# Mutating a minibinder against methylated-DNA--[protein]-cysteine S-methyltransferase

The target is methylated-DNA--[protein]-cysteine S-methyltransferase from unclassified Nitrospirota.

Target sequence: MSIVVKTDWGWIGVRATDRGIARVVLPCRRRADALSEIAPARSPSPSGRGEGEGVAVRLEKRAISLLADYFRTGRMDWNLPLDLGGATDFEKVVWQAARGIPPGSVVTYGEMARRIGKPGAARAVGRALGRNPVPVAVPCHRIVGANGRLTGFSAPGGVELKARLIFHERAYGRE

Starting binder, the first template: MFDLDLDKEINMLEQLLGHVAKRDKKLAKFVEKLIKKLKRAKKKGTISDEDLRELKEEFKKIPKGLRKSFYKDD

The predicted pose of the binder on its target:
């Protein structure tokens, strides 16, 4: 199941399972691109029960509403479950630590490595962030290189999208 | 509250400018203005409370330009 909607930034998408949101697609130029990005790599789980489709649809509707609001405002309080079942333990640790970075703030790959107790693992942190299936909900765009270098953002839109996300969050401040 | 590493901020904005300069002249001019203000603050070695307030207001203006320019052919 999946939902794709148009925002001012372009087409965004989400896909959920009965366990949580499994995929978020950052803005794409065309609807077809968002649909292609949201699709599972292979067929869904063969053990799927019909009841899971109702839960997944409700989660998708809530998630897409939160994301649409985020692209309008720069703020979101993500309170929906994530289904990260295909992720390694290391990836889950990195992604969970990334969720602790406030909107508009940035942290280096080295500092992330220190926060998870693995100083020296900055390159591995970068690889884990590049595999993030739920950007924004897990705010991988808030991790940057030394001195603010914006390399390493693999989503469509690349470095420009990463910069736009950071500055979008900074501009919608209560201060 | 507004804890700036000015070199980092300038560097991030210059990278954004490089990507938008040909696609969105209004956003590019706005980003250039912000870079100039940050470079002036860096040269002074300090940032006054009034300068900080002005920078915060300028940051609030970025989202409108960002939204309009990203996929403007759509």
């Amino acid at each position: 199941m999946s939902i794709v909607v148009k925002t001012d930034w372009g087409w965004i998408g989400v896909r959920a399972t009965d366990r949580g949101i499994a995929r978020v697609v950052l803005p794409c130029r065309r609807r077809a691109d968002a649909l292609s990005e949201i699709a599972p790599a292979r067929s869904p789980s063969p053990s799927g029960r019909g009841e899971g489709e109702g839960v997944a649809v409700r989660l998708e509707k809530r998630a897409i509403s939160l994301l649409a609001d985020y692209f309008r405002t720069g703020r979101m309080d993500w309170n929906l479950p994530l289904d990260l079942g295909g992720a390694t333990d290391f990836e889950k640790v990195v992604w969970q630590a990334a969720r602790g970075i406030p909107p508009g703030s940035v942290v280096t790959y080295g500092e992330m490595a220190r926060r998870i107790g693995k100083p020296g693992a900055a390159r591995a942190v970068g690889r884990a962030l590049g595999r993030n299936p739920v950007p924004v909900a897990v705010p991988c765009h808030r991790i940057v290189g030394a001195n603010g270098r914006l390399t390493g953002f693999s989503a469509p839109g690349g470095v420009e999208l990463k910069a736009r996300l950071i500055f979008h969050e900074r501009a919608y401040g209560r201060e | 509250m507004f804890d700036l590493d000015l070199d980092k901020e300038i560097n991030m904005l210059e990278q954004l400018l490089g990507h938008v300069a040909k696609r969105d002249k209004k956003l590019a001019k706005f980003v250039e203005k912000l870079i100039k203000k940050l470079k002036r603050a860096k040269k002074k070695g300090t940032i006054s409370d009034e300068d900080l307030r002005e920078l915060k207001e300028e940051f609030k203006k970025i989202p409108k330009g960002l939204r309009k320019s990203f996929y403007k052919d759509d």

All structures and effects described here come from computer prediction rather than measurement, and real binding may differ.

## P63→V and L66→I

Both mutations lie in the binder's helix 3. P63 grazes target H168, while L66 rests on target R164 and F167, with a backbone hydrogen bond to R164. The double mutant is predicted to be a far better binder than the template and replaces it.

V63 packs against target F167 and H168 and takes over the bond to R164, while I66 lies on E160 and R164. Binder F59 and K60 also reach target R170, A171 and Y172. Removing a proline may let the helix seat more closely, though either mutation could be responsible.

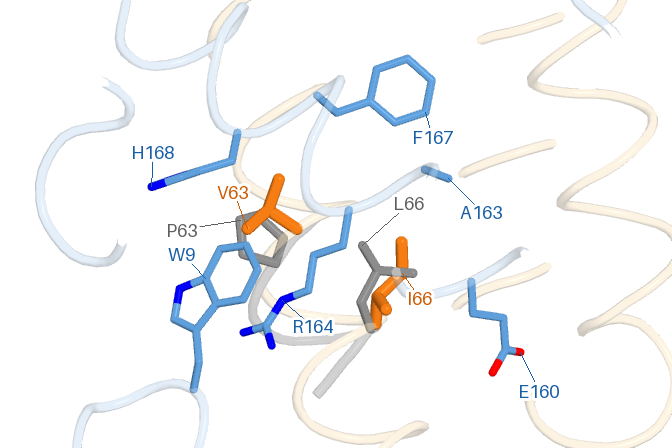
P63→V and L66→I near target R164, F167 and H168, with the old binder laid onto the new pose; old side chains are gray, new ones orange and target residues blue. Throughout, dashed lines are the polar contacts of just the one model drawn; the description keeps to bonds found in a majority of the models.

## H19→S

H19, in the binder's helix 1, leans on target V159. Under H19→S, the predicted affinity falls, so the template stays.

Serine touches target E160 instead, and is probably too short to cover the nonpolar valine as the histidine ring does.

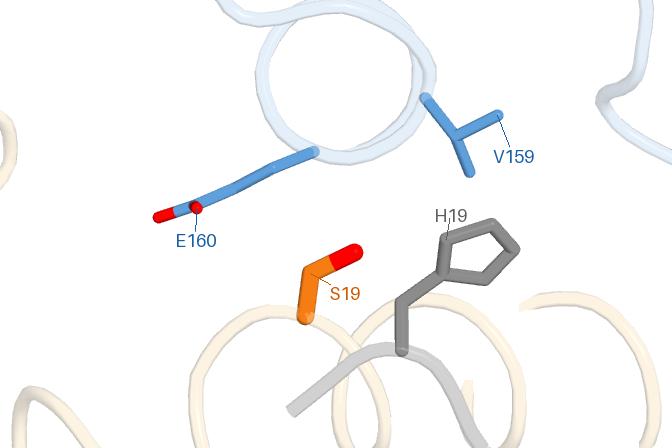
H19→S beside target V159 and E160.

## E9→K

Binder E9, in helix 1, forms a salt bridge with target R170. With lysine here, modelled binding is greatly diminished, and the mutant is dropped.

No reliable bound arrangement emerges. A positive charge facing the arginine would plausibly turn attraction into repulsion.

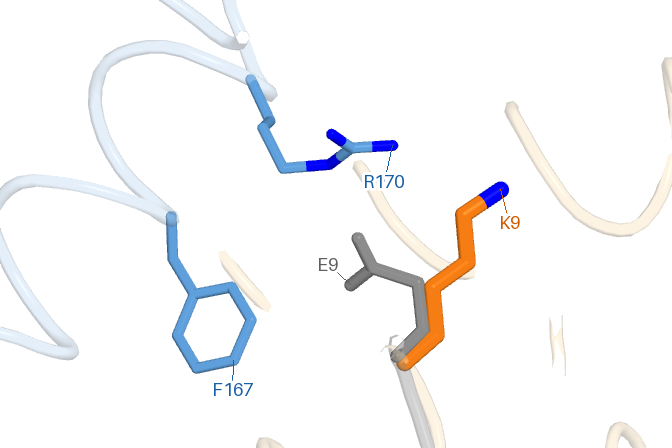
E9→K with target F167 and R170.

## E9→V and F59→L

This mutant changes both the binder's glutamate paired with target R170 and its helix 3 phenylalanine, which covers target F167, R170 and A171. It is predicted to underperform the template by a wide margin.

The model cannot place it with confidence. Valine offers R170 no polar partner and leucine has less surface than phenylalanine, but the two effects cannot be separated.

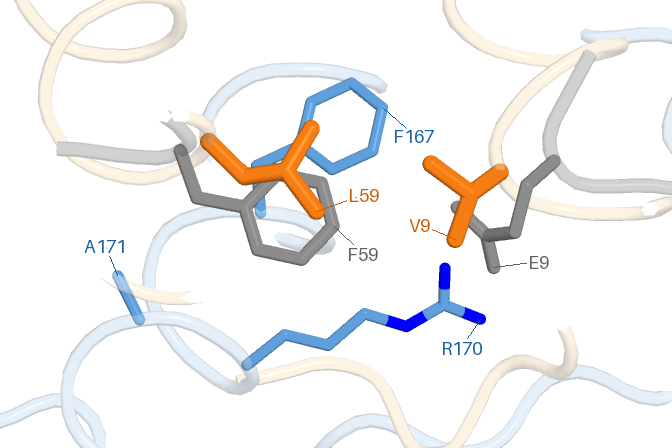
E9→V and F59→L laid onto the template's pose, near target F167, R170 and A171.

## Y71→K

Y71, late in the binder's helix 3, hydrogen-bonds to the backbone of target W9 and packs against W9, G10 and R29. The Y71→K variant looks like a worse binder than the template in the prediction and is set aside.

Lysine only brushes target R29. Losing the ring and its hydrogen bond probably accounts for the decline in this template.

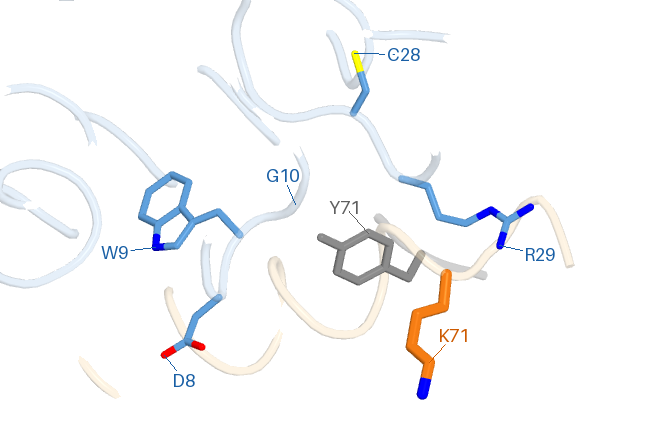
Y71→K near target W9, G10 and R29.

## F2→Y

F2, in the binder's opening loop, skims target P103, G104 and S105. Under F2→Y, computed affinity hardly moves, and the template is unchanged.

Tyrosine lies against target R174 and hydrogen-bonds to it. A bond at an exposed edge competes with water, which may be why it adds so little.

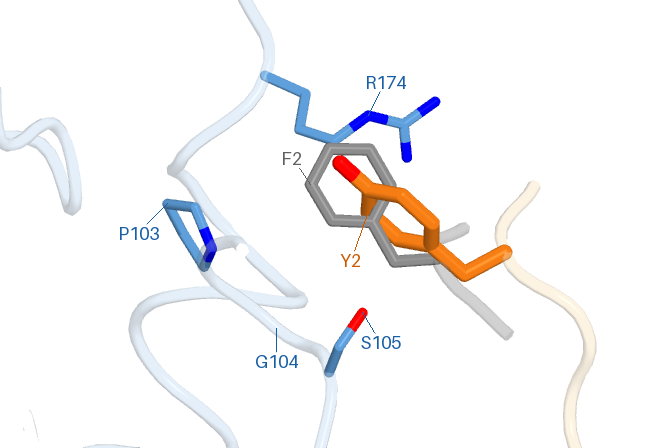
F2→Y with target P103, G104, S105 and R174.

## L13→R

Binder L13 packs against target F167 from helix 1. Arginine here leaves predicted binding sharply reduced, and it is not kept.

The complex has no dependable pose. A long, charged side chain likely suits this nonpolar contact poorly, especially with target R170 nearby.

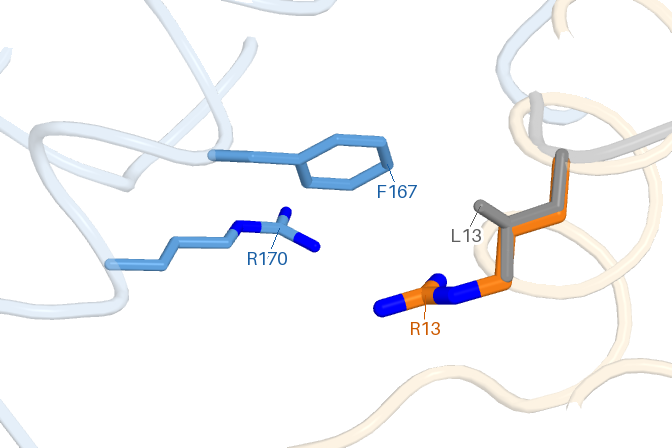
L13→R beside target F167 and R170.

## M12→P

M12, within the binder's helix 1, touches target G148 and L150. Carrying M12→P, the binder is expected to bind less well than the template, which remains.

Proline reaches the same residues, but the binder shifts: its K8 leaves target G148, its K60 leaves Y172, and its V63 loses the bond to R164. New contacts form elsewhere, yet proline's missing backbone hydrogen probably distorts the helix.

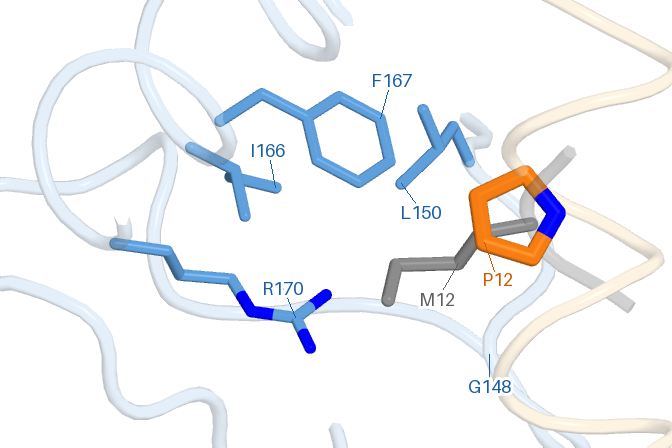
M12→P with target G148, L150 and F167.

## F59→E and I66→E

On the binder's helix 3, F59 covers target F167, R170 and A171, and I66 meets target E160 and R164. The double glutamate variant is predicted to be a much poorer binder and is discarded.

No convincing complex is found. Despite the nearby target arginines, charges seem a poor substitute for nonpolar packing, although neither mutation is tested alone.

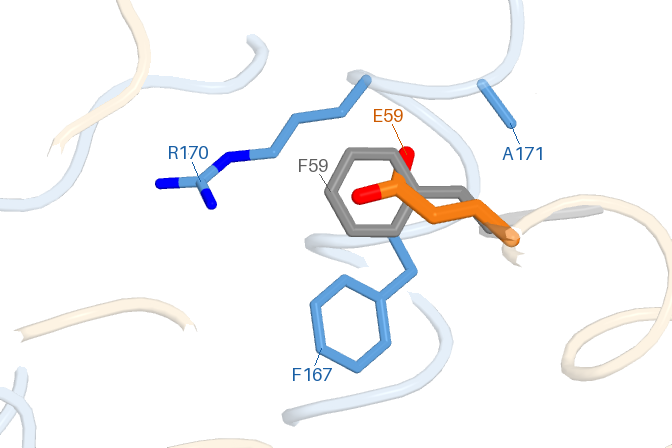
F59→E near target F167, R170 and A171.

## R67→G

R67, in the binder's helix 3, touches target D8 and hydrogen-bonds to its backbone, but also presses close to the positively charged target R164. Under R67→G, predicted affinity rises, and this mutant becomes the template.

Glycine makes only faint contact with R164. Relief from repulsion between the arginines may outweigh the lost bond.

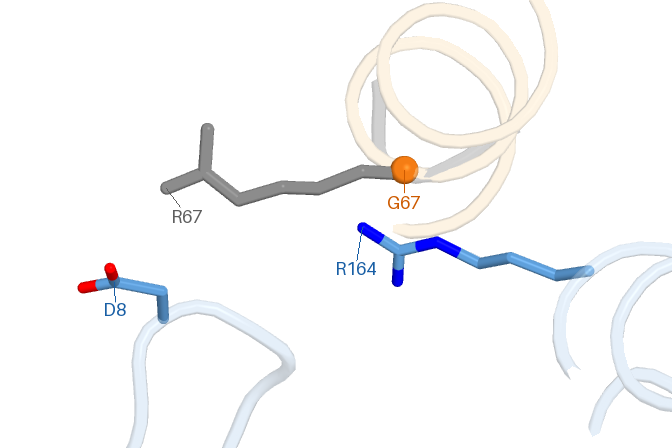
R67→G with target D8 and R164.

## L13→F

Binder L13, the leucine against target F167, now becomes aromatic. Modelled binding is strongly diminished, so leucine stays.

The new ring still meets F167, and binder N11 loses its packing on target N147. These contacts hardly explain so large a drop; the site may lack room for the ring.

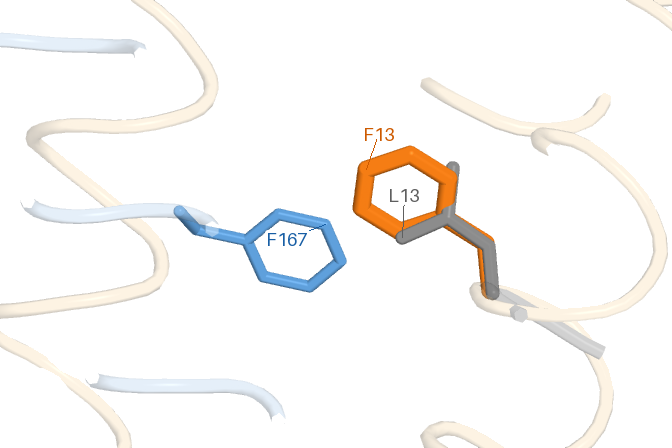
L13→F beside target F167.

## M12→T and K60→V

Binder M12 now lies on target L150 and I166, while K60, in helix 3, lies along target A171 and Y172. The binder with both mutations is predicted to fall far short of the template and is not retained.

T12 keeps L150, reaches F167 and hydrogen-bonds to the target's G148 backbone, but loses I166. V60 scarcely reaches its former partners. Shortening either side chain could be the cause.

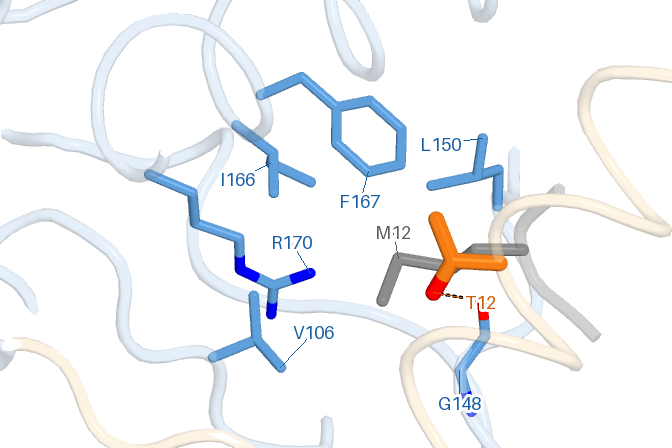
M12→T near target G148, L150, I166 and F167.

## Q15→S and Y71→K

Binder Q15, in helix 1, rests on target R149 and hydrogen-bonds to the L150 backbone. Binder Y71 bonds to the target's W9 backbone and touches R29. This variant looks like a better binder in the prediction, and both mutations enter the template.

S15 keeps the backbone bond and packs on L150 itself, while K71 just grazes target D8. Since Y71→K alone was unfavorable, the compact serine is the likelier source of the gain. However, the template has since acquired G67, so this is uncertain.

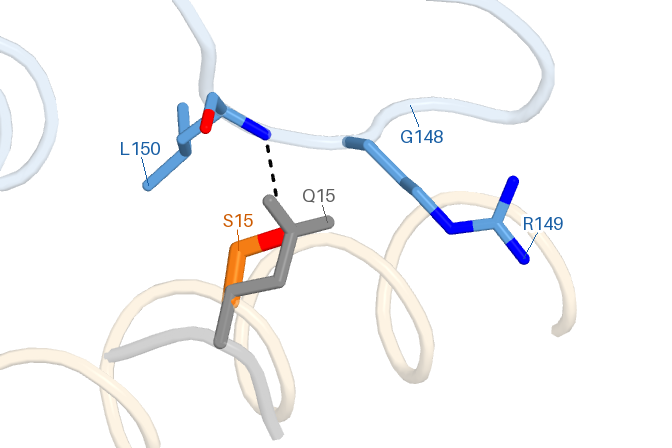
Q15→S with target G148, R149 and L150.

## E9→W and L13→W

These binder residues sit a helical turn apart, E9 paired with target R170 and L13 against target F167. With tryptophan at both, computed affinity drops steeply, and the template stands.

The rings reach target V106, I166, F167 and R170, but the binder moves, and its F59 comes away from R170 and A171. Their bulk appears to displace existing packing.

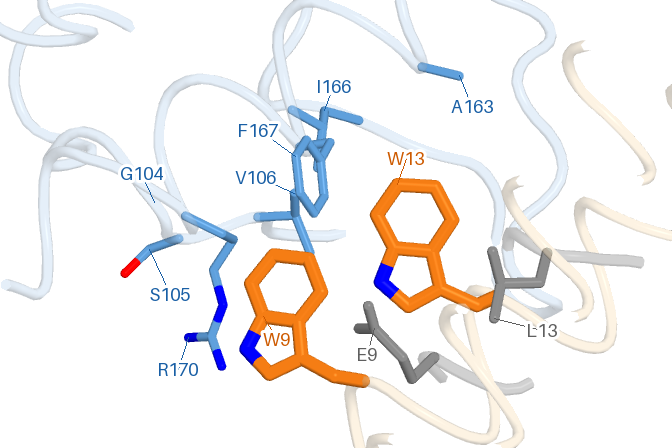
E9→W and L13→W near target V106, I166, F167 and R170.

## E9→T

Binder E9 still holds its salt bridge to target R170. With threonine in its place, predicted binding is enhanced, and the mutation is carried forward.

T9 hydrogen-bonds to R170 and also packs against target F167, while binder F2 settles on target G104. The salt bridge is thus dispensable. Threonine seems to combine a polar partner for the arginine with a small nonpolar surface, a pairing that lysine, valine and tryptophan do not offer.

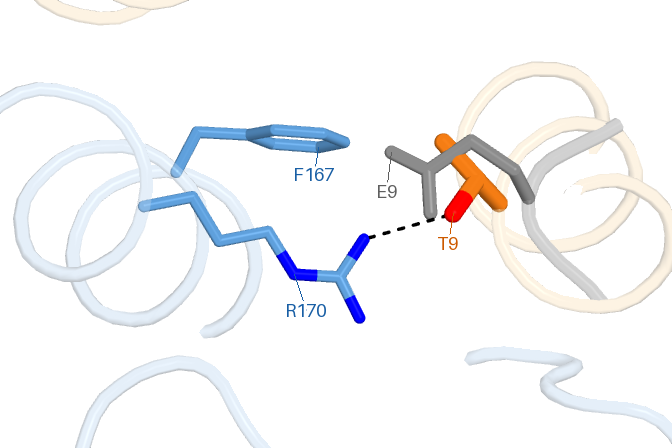
E9→T beside target F167 and R170.

## M1→Q and R23→K

The binder's terminal M1 touches target E175, and its R23, in helix 1, forms a salt bridge with target E160. The mutant is expected to roughly match the template in binding and is not adopted.

K23 preserves the bridge, and Q1 only skims target R174. Either positive residue seems adequate opposite E160.

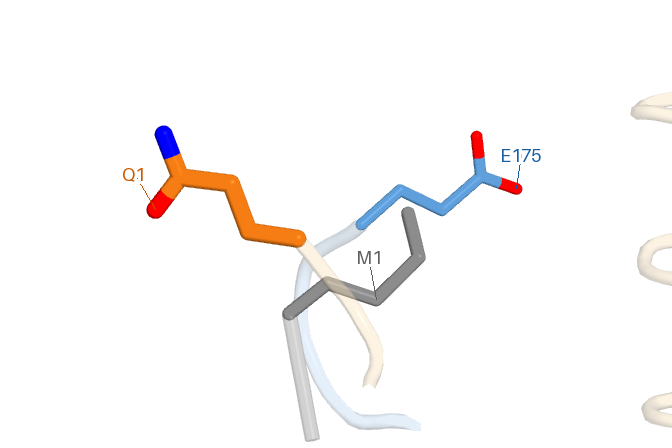
M1→Q near target E175.

## M1→Q and K56→Y

Binder M1 rests on target E175, while K56, in helix 3, packs on target A171 and hydrogen-bonds to the G173 backbone. This variant is predicted to bind neither better nor worse than the template, which stays.

Y56 moves onto target R174, and Q1 makes only glancing contact. This edge of the interface appears to tolerate an exchange of partners.

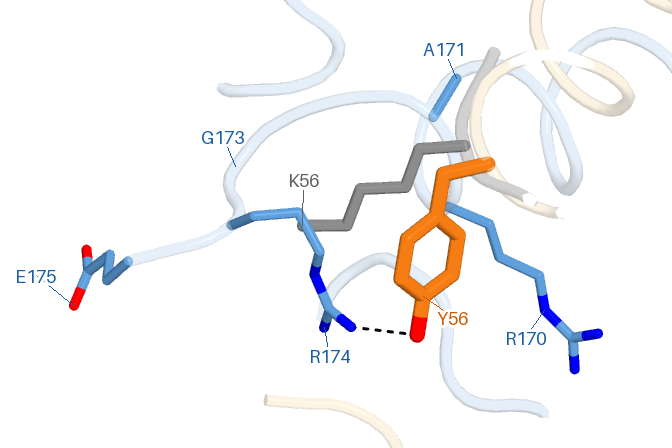
K56→Y with target A171, G173 and R174.

## F59→M and I66→N

Binder F59 covers target F167, R170 and A171, and binder I66 spans target E160, A163 and R164. Under these mutations, predicted affinity declines, and the template is retained.

Methionine keeps phenylalanine's partners, whereas asparagine makes no lasting contact. That points toward position 66, though it does not clear position 59.

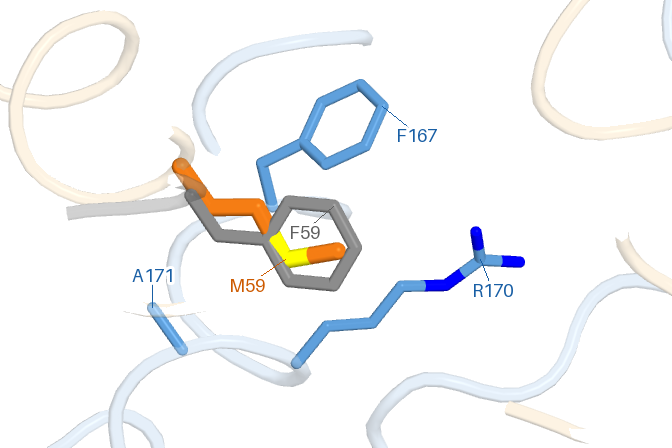
F59→M near target F167, R170 and A171.

## What the predictions favor

The best design carries E9→T, Q15→S, P63→V, L66→I, R67→G and Y71→K. Its interface is modelled with confidence, and it is predicted to bind far better than the starting binder.

Final sequence: MFDLDLDKTINMLESLLGHVAKRDKKLAKFVEKLIKKLKRAKKKGTISDEDLRELKEEFKKIVKGIGKSFKKDD

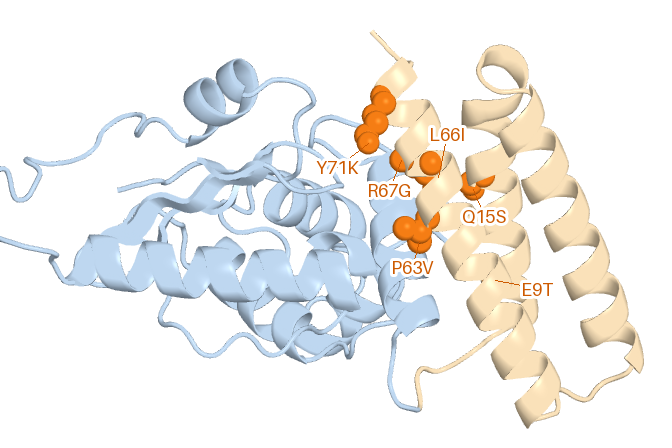
The final complex, with the target pale blue, the binder pale orange and side chains that differ from the start as orange spheres.

The predictions favor nonpolar packing from binder helices 1 and 3 around target F167. Binder M12, L13, F59, I62 and V63 surround that ring, and I66 extends the patch over target A163 and R164. Size seems to matter as well as hydrophobicity, since leucine at binder position 13 is strongly preferred to phenylalanine.

Around this core, they favor a small hydroxyl-bearing residue at binder position 9, facing target R170, and probably another at 15, bonded to the target's L150 backbone. Histidine is preferred to serine at binder position 19, over target V159. A positive residue at 23 pairs with target E160, while binder positions 1, 2 and 56 appear tolerant.

The changes to avoid, by these predictions, are positive charge at binder position 9, 13 or 67 near the target's arginines, proline within helix 1, and bulky rings crowding target F167. Paired mutations also caution against shortening binder M12 and K60 or putting polar residues at 59 and 66.